Q: The target is an AcrR family transcriptional regulator from Saccharopolyspora: MSRGYHHGELRAALVRAARELIAERGVAEFSVAEVARRCAVSSAAPYRHFADRNALLAAVALSVAHELHDEVTAATARHTDPARRLADAAAAYTGYLIRHGTGLPTVFAGPLRGDRFPELRTAGRELTDEYLSLCFAVSPSAERALLLLEQLLTQAHGYATFYLDGVLSMQGYDLDVVTAKSAEAALTTINGSRLS

The starting binder is a nanobody: QVQLQESGGGVVGPGGSLRLACAFSGRTSDINLYAWFRQTPGEERDFVAAIDEVKGRISYGDFVEGRFTITRDNAKNTVNLQMNFLKPEDTADYYCAALEFYFLTLIKDYWGQGTQVTVSS

This is the structural model for those sequences.
Amino acid sequence: MSRGYHHGELRAALVRAARELIAERGVAEFSVAEVARRCAVSSAAPYRHFADRNALLAAVALSVAHELHDEVTAATARHTDPARRLADAAAAYTGYLIRHGTGLPTVFAGPLRGDRFPELRTAGRELTDEYLSLCFAVSPSAERALLLLEQLLTQAHGYATFYLDGVLSMQGYDLDVVTAKSAEAALTTINGSRLS
Amino acid sequence: QVQLQESGGGVVGPGGSLRLACAFSGRTSDINLYAWFRQTPGEERDFVAAIDEVKGRISYGDFVEGRFTITRDNAKNTVNLQMNFLKPEDTADYYCAALEFYFLTLIKDYWGQGTQVTVSS
Repeated sequence: MSRGYHHGELRAALVRAARELIAERGVAEFSVAEVARRCAVSSAAPYRHFADRNALLAAVALSVAHELHDEVTAATARHTDPARRLADAAAAYTGYLIRHGTGLPTVFAGPLRGDRFPELRTAGRELTDEYLSLCFAVSPSAERALLLLEQLLTQAHGYATFYLDGVLSMQGYDLDVVTAKSAEAALTTINGSRLS
Repeated sequence: QVQLQESGGGVVGPGGSLRLACAFSGRTSDINLYAWFRQTPGEERDFVAAIDEVKGRISYGDFVEGRFTITRDNAKNTVNLQMNFLKPEDTADYYCAALEFYFLTLIKDYWGQGTQVTVSS
């Protein structure tokens, strides 16, 4: 066990290292052993804090959920118009994924979807409600709201993914421009759903 | 994990009223939305009403025109649909649904067996 860690510091360092590895390589490619090496601790040390790889992944997913929820709340606070608030919530997802290299794919890892991680489920429900309540505010029906949520999430994710893959940056767009484009695209989709 | 049971259907004359109830049980902590839909043979399922479990937000299908009211009864674990001024075109099977999300994605919908409403002229 490394000398560099005091009470509680190793757990946080393991989560940070896991997040960095996931941002670099994706969820499928990270391992507890690589996380341990990055923290300069023995391969056994993480298991004092996390029962297995999925427990560490769940801690990462929980941090992602809380951080995204905070950014959505901050982004939507700037306006009172529900359509603008929803567009800003969608753009907040785009900006978050670009800055951190992690987002919904982390929380969709198959082993996390069961009953094992109730705090993660609660965080997910609260994040979902922020978006869903705004979708209902701009939609005439539940089915229209649900379709809109799917469309906006897909679109916001697409902007983030194309930026990270270099597609949008070939046009000279930076993070702020791509995030603004995500918001304006969201407004277009919202307004189109109201006309149909 | 969630079980739904509708009740309250029946036969009523035009202009009459019925109250449908959807009793739910099981693991409901992940449900974001309860809804009523209706279906006539050979047609797609129409949206009737929905209630959001977190903020209590309510929405109705356009054809409702103020005639139906959805409510949540926390004591009985039911979602109820009060239907007034019923018309022959309201004749349908009525279904209760519960929608479970995982991180912004609808992953599971739960449905009851349905309850028949017949508005006979």

Where do they meet?

A: Mostly on the target's helical stretch from Leu120 to Phe136, with Leu146, Leu153 and nearby loops. The binder's CDR1 faces Asp115, Arg121 and Arg125, CDR2 lies by Asp129, and CDR3 covers a largely hydrophobic patch. Numbering is sequential along each chain, not an antibody scheme. All structures and binding effects here are computed estimates that experiments would have to confirm. Each trial is compared with the template, the best design so far.

Q: The binder's Asp30 forms a salt bridge with target Arg121, while Lys55 grazes Asp129 and Glu130, and Arg57 grazes Ser133. What would you expect from D30Y+K55Y+R57L?

A: Weaker binding, likely. Tyr30 rests against Arg121, the other two new residues find no lasting partner, and binder Leu104 loses hold of target Thr128. Removing positive charges near an acidic patch may contribute, but no replacement is isolated.

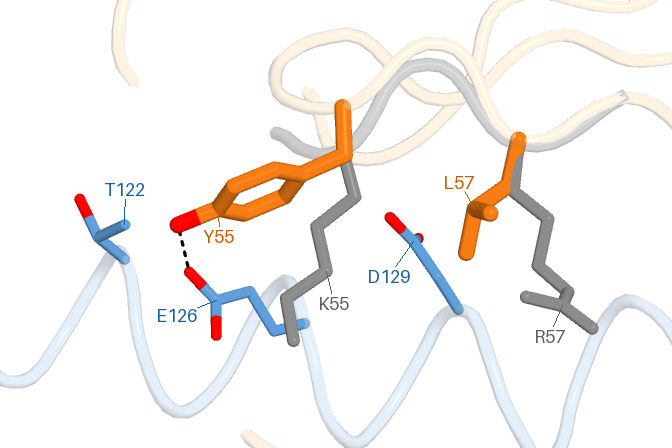
K55Y and R57L near target Thr122, Glu126 and Asp129, with the old binder laid onto the new pose, old side chains gray, new ones orange and target residues blue. Dashes in these pictures mark polar contacts in a single prediction; only those that persist from model to model count as bonds in the text.

Q: Binder Ser59 skims target Phe136, Tyr102 hydrogen-bonds to the Val107 backbone, and Phe103 lies among Val107, Leu120, Gly124 and Leu127. Consider S59N+Y102L+F103L. Does it raise, lower or preserve binding?

A: It is predicted to lower it. No reliable pose emerges, so contacts cannot say which replacement is responsible.

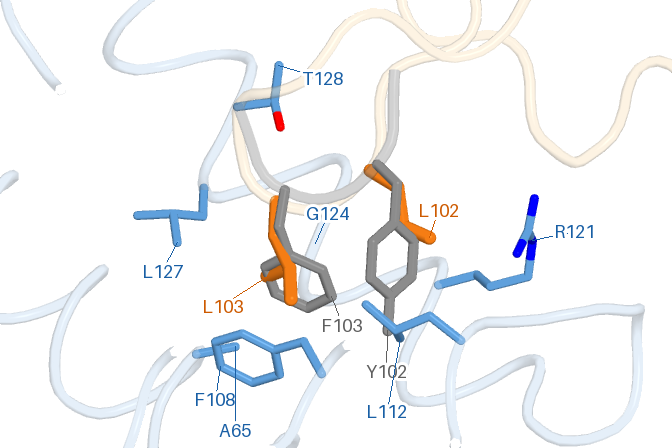
F103L and Y102L with target Phe108, Leu112, Gly124 and Leu127.

Q: Binder Glu100 has no regular partner, and Phe103 sits in that hydrophobic patch. Would E100L+F103V hurt the grip?

A: Yes, predicted binding weakens greatly. The variant's placement is uncertain, leaving the cause open.

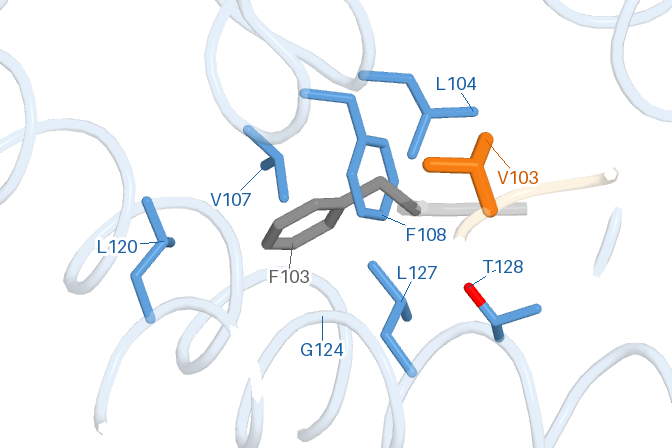
F103V with target Val107, Phe108, Leu120 and Leu127.

Q: Binder Ala50 makes no lasting contact, Glu53 brushes target Arg125, and Tyr102 touches Val107, Phe108 and Arg113. Is A50V+E53S+Y102F a weaker or stronger partner?

A: Apparently neither, so the template stays. Val50 reaches Phe136 and Ser53 hydrogen-bonds to Arg125. Phe102 gives up the hydrogen bond to Val107 but lies against Phe108, Leu112 and Arg113. Gains and losses may cancel.

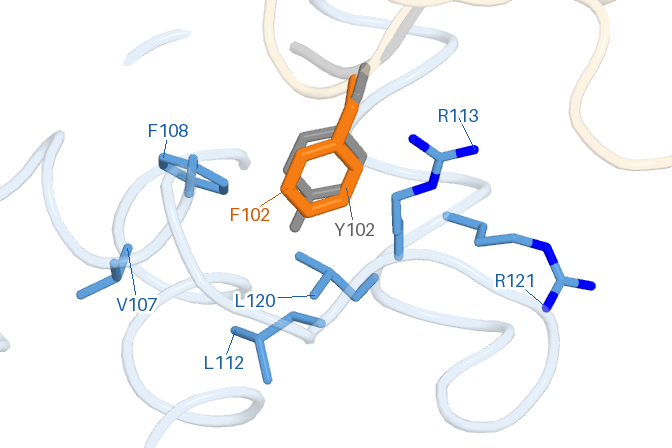
Y102F with target Val107, Phe108, Leu112 and Arg113.

Q: What would you expect from F103G alone, which removes the binder's ring from between target Val107, Leu120 and Leu127?

A: Expect roughly unchanged binding, and the same template. The Gly103 backbone hydrogen-bonds to target Thr128, while binder Leu104 loses its own bond there, and binder Asn32 gains one to Asp129. A flexible glycine may let the loop resettle. Despite its broad contact, the ring looks dispensable.

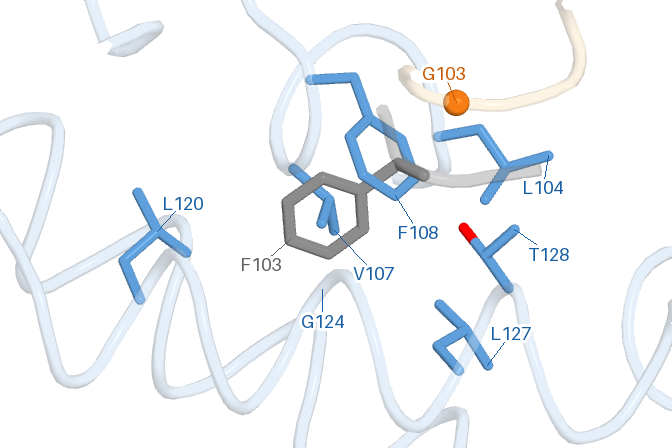
F103G with target Val107, Leu120, Leu127 and Thr128.

Q: Binder Asp30 pairs with target Arg121, Arg57 is at the edge of Ser133, and Phe101 nestles among Thr128, Leu132, Leu146 and Leu149. Does D30E+R57H+F101Y raise, lower or preserve binding?

A: It lowers it in the prediction, with no dependable pose. A hydroxyl among those leucines could be costly to bury, though the other replacements may share the blame.

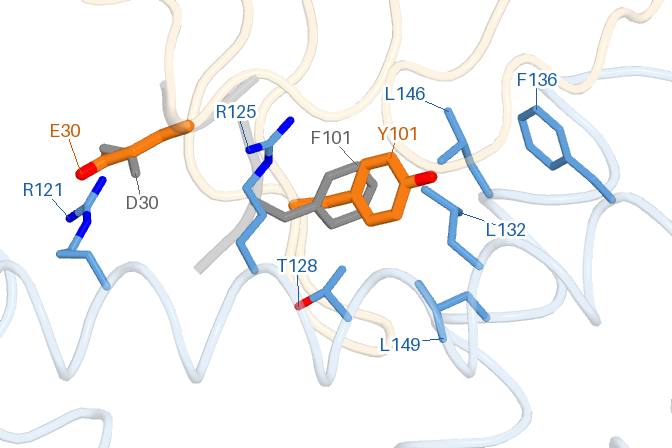
F101Y and D30E near target Arg121, Leu132, Leu146 and Leu149, with the variant laid onto the earlier design's pose.

Q: Binder Lys55 lightly touches target Asp129 and Glu130, and Phe103 lies against Gly124 and Leu127. Would K55R+F103Y hurt the grip?

A: Yes, modelled binding falls sharply and the pose is unresolved. Perhaps position 103 copes better with no side chain than with an ill-fitting one, but leucine, valine and tyrosine each arrive with other replacements.

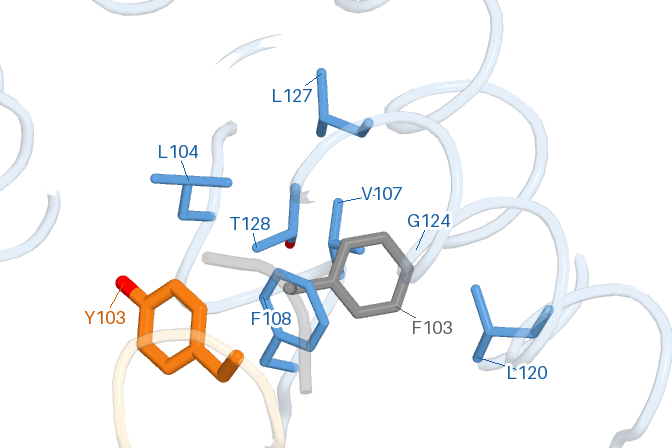
F103Y with target Phe108, Leu120, Gly124 and Leu127.

Q: Binder Arg57 grazes target Ser133. Binder Leu104 fits among the target's own Leu104, Leu127, Tyr131 and Leu153, with its backbone bonded to Thr128. Is R57I+L104V a weaker or stronger partner?

A: Weaker, it appears, and without a trustworthy pose. Valine is shorter and branches next to the backbone, so it may not reach into that pocket.

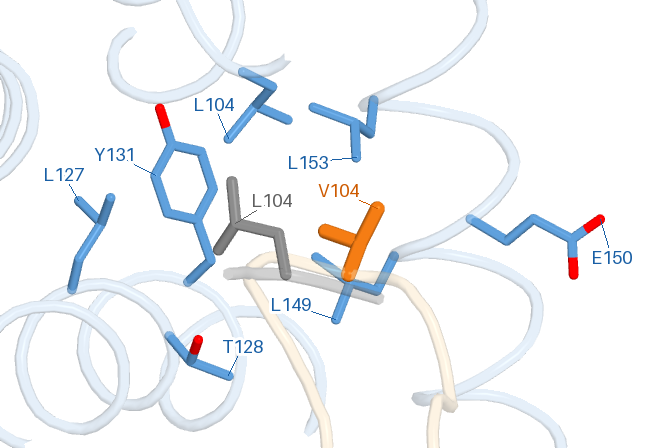
L104V with target Leu127, Tyr131 and Leu153, the variant laid onto the earlier design's pose.

Q: What would you expect from R57M+L104V, changing the same binder residues by target Ser133 and in the pocket?

A: Weaker binding, likely, again with no settled pose. The shared valine is the natural suspect, although both variants also lose Arg57.

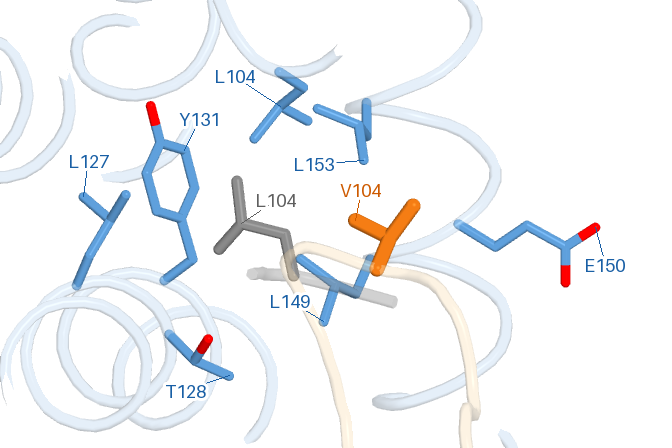
L104V with target Thr128, Tyr131 and Leu153, the variant laid onto the earlier design's pose.

Q: Binder Asp52 sits close to target Asp129, which carries the same charge. Consider D52T. Does it raise, lower or preserve binding?

A: It raises predicted binding greatly, and becomes the template. Thr52 hydrogen-bonds to Asp129 and leans on Phe136. The backbones of binder Val54 and Lys55 also bond to Asp129, and framework Phe37 meets target Glu143. Removing the repulsion probably lets CDR2 close around the carboxylate, while threonine offers a hydroxyl to the acid and a methyl to the ring.

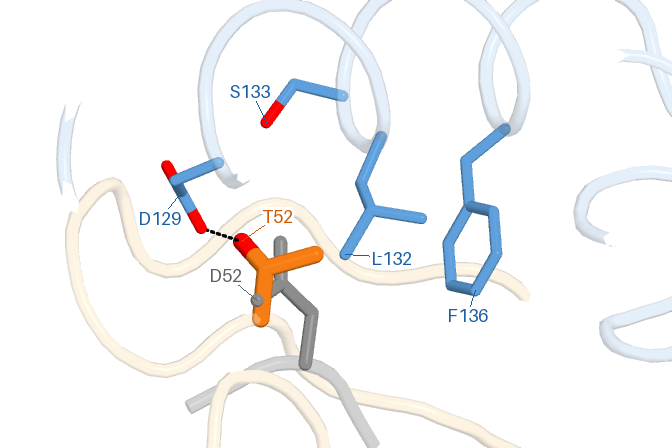
D52T with target Asp129, Leu132, Ser133 and Phe136.

Q: In this template, binder Ile31 bonds through its backbone to target Arg125, Glu100 forms a salt bridge with Arg113, and Ile107 just reaches Arg113. Would I31V+E100D+I107P hurt the grip?

A: Yes, the computed loss is large. Val31 keeps the backbone bond, but the shorter Asp100 loses Arg113, and Pro107 touches Leu146. The pose shifts, and binder Val54 loses its bond to Asp129. Lost reach or a proline-stiffened loop could each be responsible.

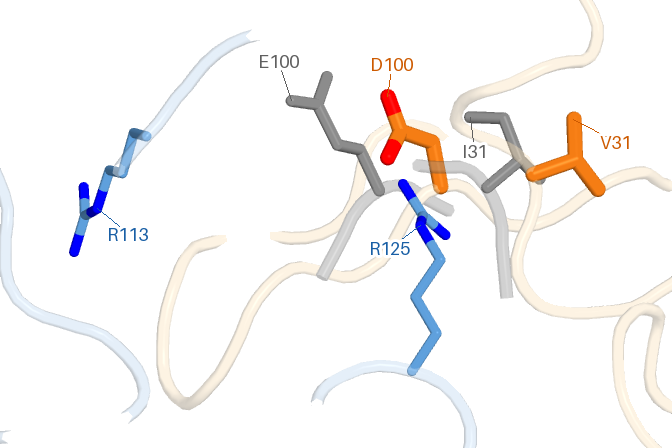
I31V and E100D with target Arg113 and Arg125.

Q: Binder Ile31 has that bond to target Arg125, and binder Leu104 contacts Leu127, Thr128, Tyr131 and Leu153. Is I31Y+L104R a weaker or stronger partner?

A: Much weaker, it appears, with no credible pose. Burying a charge in a hydrophobic pocket is a plausible cause, though the bulkier Tyr31 may contribute.

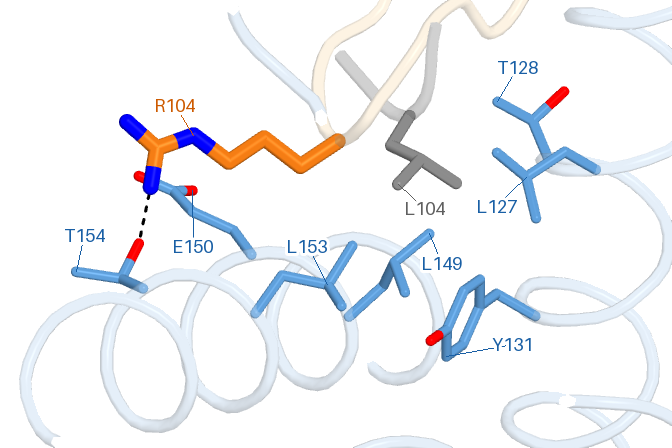
L104R with target Leu127, Tyr131, Leu149 and Leu153.

Q: Binder Leu33 rests on target Phe136, and Ile107 skims Arg113. What would you expect from L33V+I107T?

A: Stronger binding, probably, and this is the new template. Val33 keeps Phe136, Thr107 has no consistent partner, and binder Arg57 gains target Ala137. These small contact changes do not clearly explain the gain.

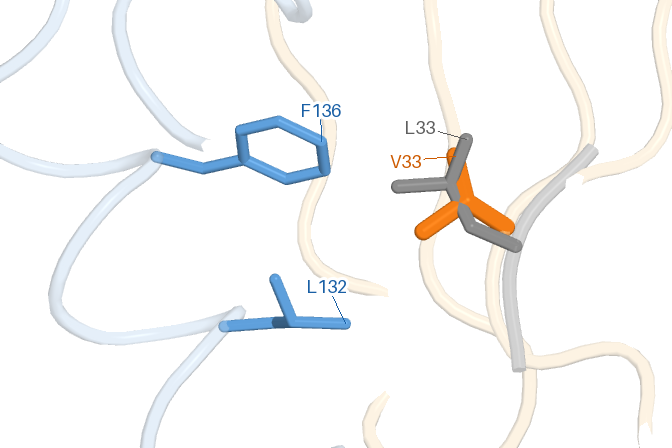
L33V with target Leu132 and Phe136.

Q: Binder Asn32 bonds to the target's Arg125 backbone and touches Thr128 and Leu132. Arg57 lies on Ser133 and Ala137, and Leu99 brushes Leu146. Does N32Q+R57S+L99N raise, lower or preserve binding?

A: It is predicted to raise it, and all three replacements enter the template. Gln32 keeps the backbone bond and also lies along Arg125, Ser57 hydrogen-bonds to Ser133, and Asn99 settles against Leu146. Binder Val33 gains Leu132, although Glu53 loses a salt bridge to Arg125. A closer overall fit may be the reason, with no single replacement earning the credit.

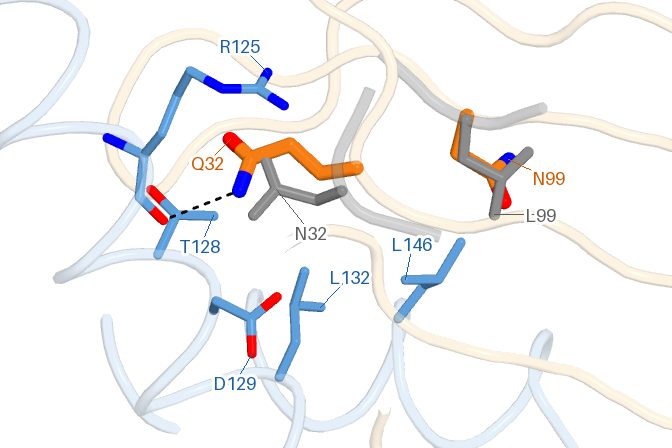
N32Q and L99N with target Arg125, Thr128, Leu132 and Leu146.

Q: Binder Arg27 pairs with target Asp115 but sits near the like-charged Arg121, which pairs with binder Asp30. Would R27K+D30W hurt the grip?

A: No, predicted binding holds steady, and the template stands. Lys27 keeps Asp115 without crowding Arg121, Trp30 lies against Arg121, and binder Glu53 regains Arg125. These may offset the lost Asp30 salt bridge, which evidently is not essential here.

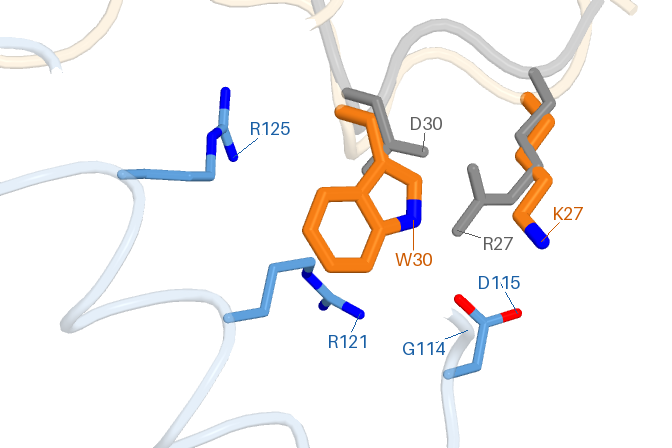
D30W and R27K with target Asp115, Arg121 and Arg125.

Q: Binder Ser29 hydrogen-bonds to target Arg121, and through its backbone to both Arg121 and Arg125. Is S29P a weaker or stronger partner?

A: Apparently neither, so it is not adopted. Pro29 retains only the backbone bond to Arg125. The bonds to Arg121 may be worth little because water can replace them.

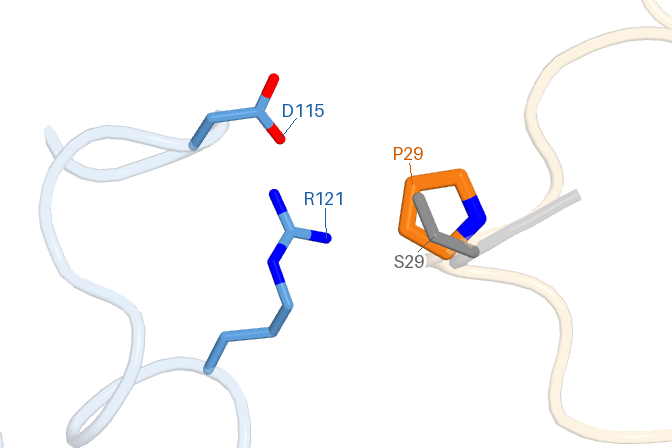
S29P with target Asp115 and Arg121.

Q: What would you expect from L104G, which removes the binder's side chain from among target Leu127, Thr128, Tyr131 and Leu153?

A: Expect much weaker binding. Gly104 makes no lasting contact, and even the backbone bond to Thr128 goes. This isolated replacement suggests the pocket needs filling, consistent with the valine and arginine variants.

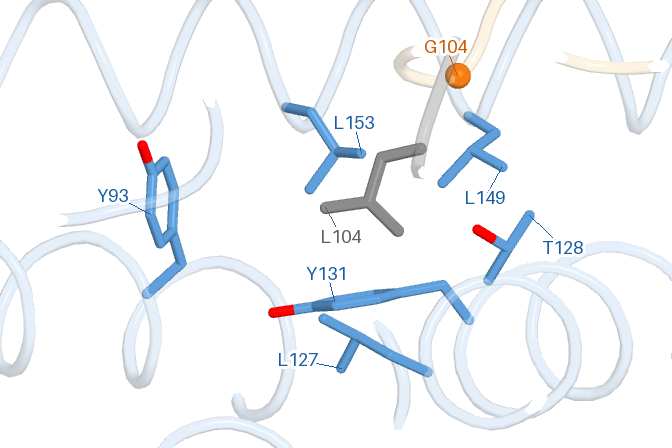
L104G with target Leu127, Thr128, Tyr131 and Leu153.

Q: Binder Ser57 touches and hydrogen-bonds to target Ser133. Consider S57A. Does it raise, lower or preserve binding?

A: It is predicted to preserve it, leaving the template as it is. Ala57 still touches Ser133, so the hydroxyl's bond probably adds little.

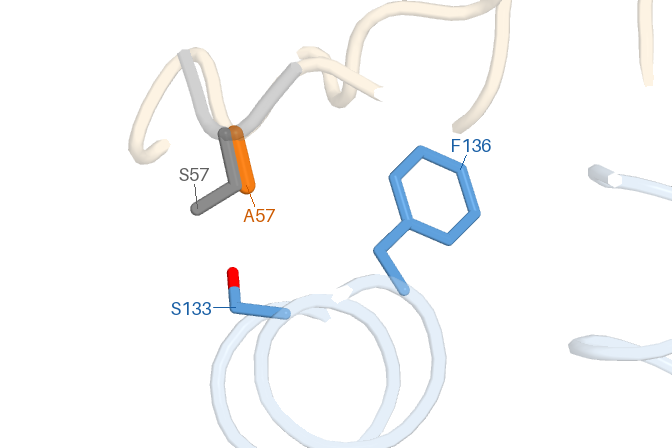
S57A with target Ser133 and Phe136.

Q: Which design is best overall?

A: The one carrying N32Q+L33V+D52T+R57S+L99N+I107T, which has a confidently modelled interface and far better predicted binding than the start: QVQLQESGGGVVGPGGSLRLACAFSGRTSDIQVYAWFRQTPGEERDFVAAITEVKGSISYGDFVEGRFTITRDNAKNTVNLQMNFLKPEDTADYYCAANEFYFLTLTKDYWGQGTQVTVSS

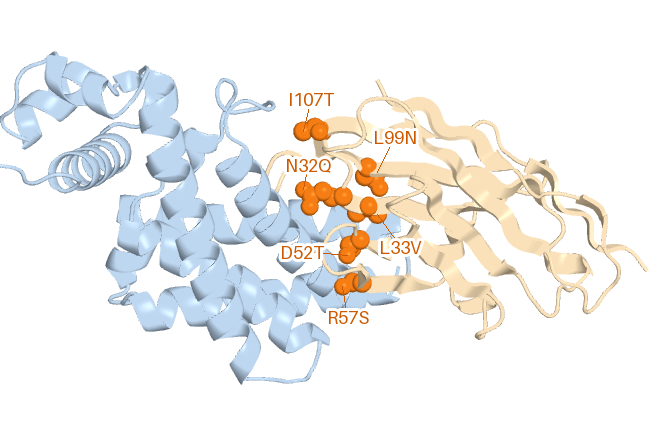
The whole final complex, with the target pale blue, the binder pale orange and side chains that differ from the start as orange spheres.

Q: What does this target want from a binder?

A: The predictions most clearly favor two things. One is leucine at binder position 104, filling the pocket of target Leu127, Tyr131 and Leu153. The other is a small, neutral hydrogen-bond donor such as threonine at 52, letting CDR2 gather around target Asp129.

They also favor keeping binder Phe101 against target Leu132 and Leu146, and the combination of Gln32, Val33, Ser57, Asn99 and Thr107, though that evidence comes from grouped replacements. Binder positions 27, 29 and 30 tolerate some change, 57 accepts alanine, and 103 accepts glycine, although variants with leucine, valine or tyrosine there fare poorly.

The predictions argue against an acid beside target Asp129, against shrinking or charging binder Leu104, and, less certainly, against shortening Glu100 or putting proline at 107 in the binder's CDR3.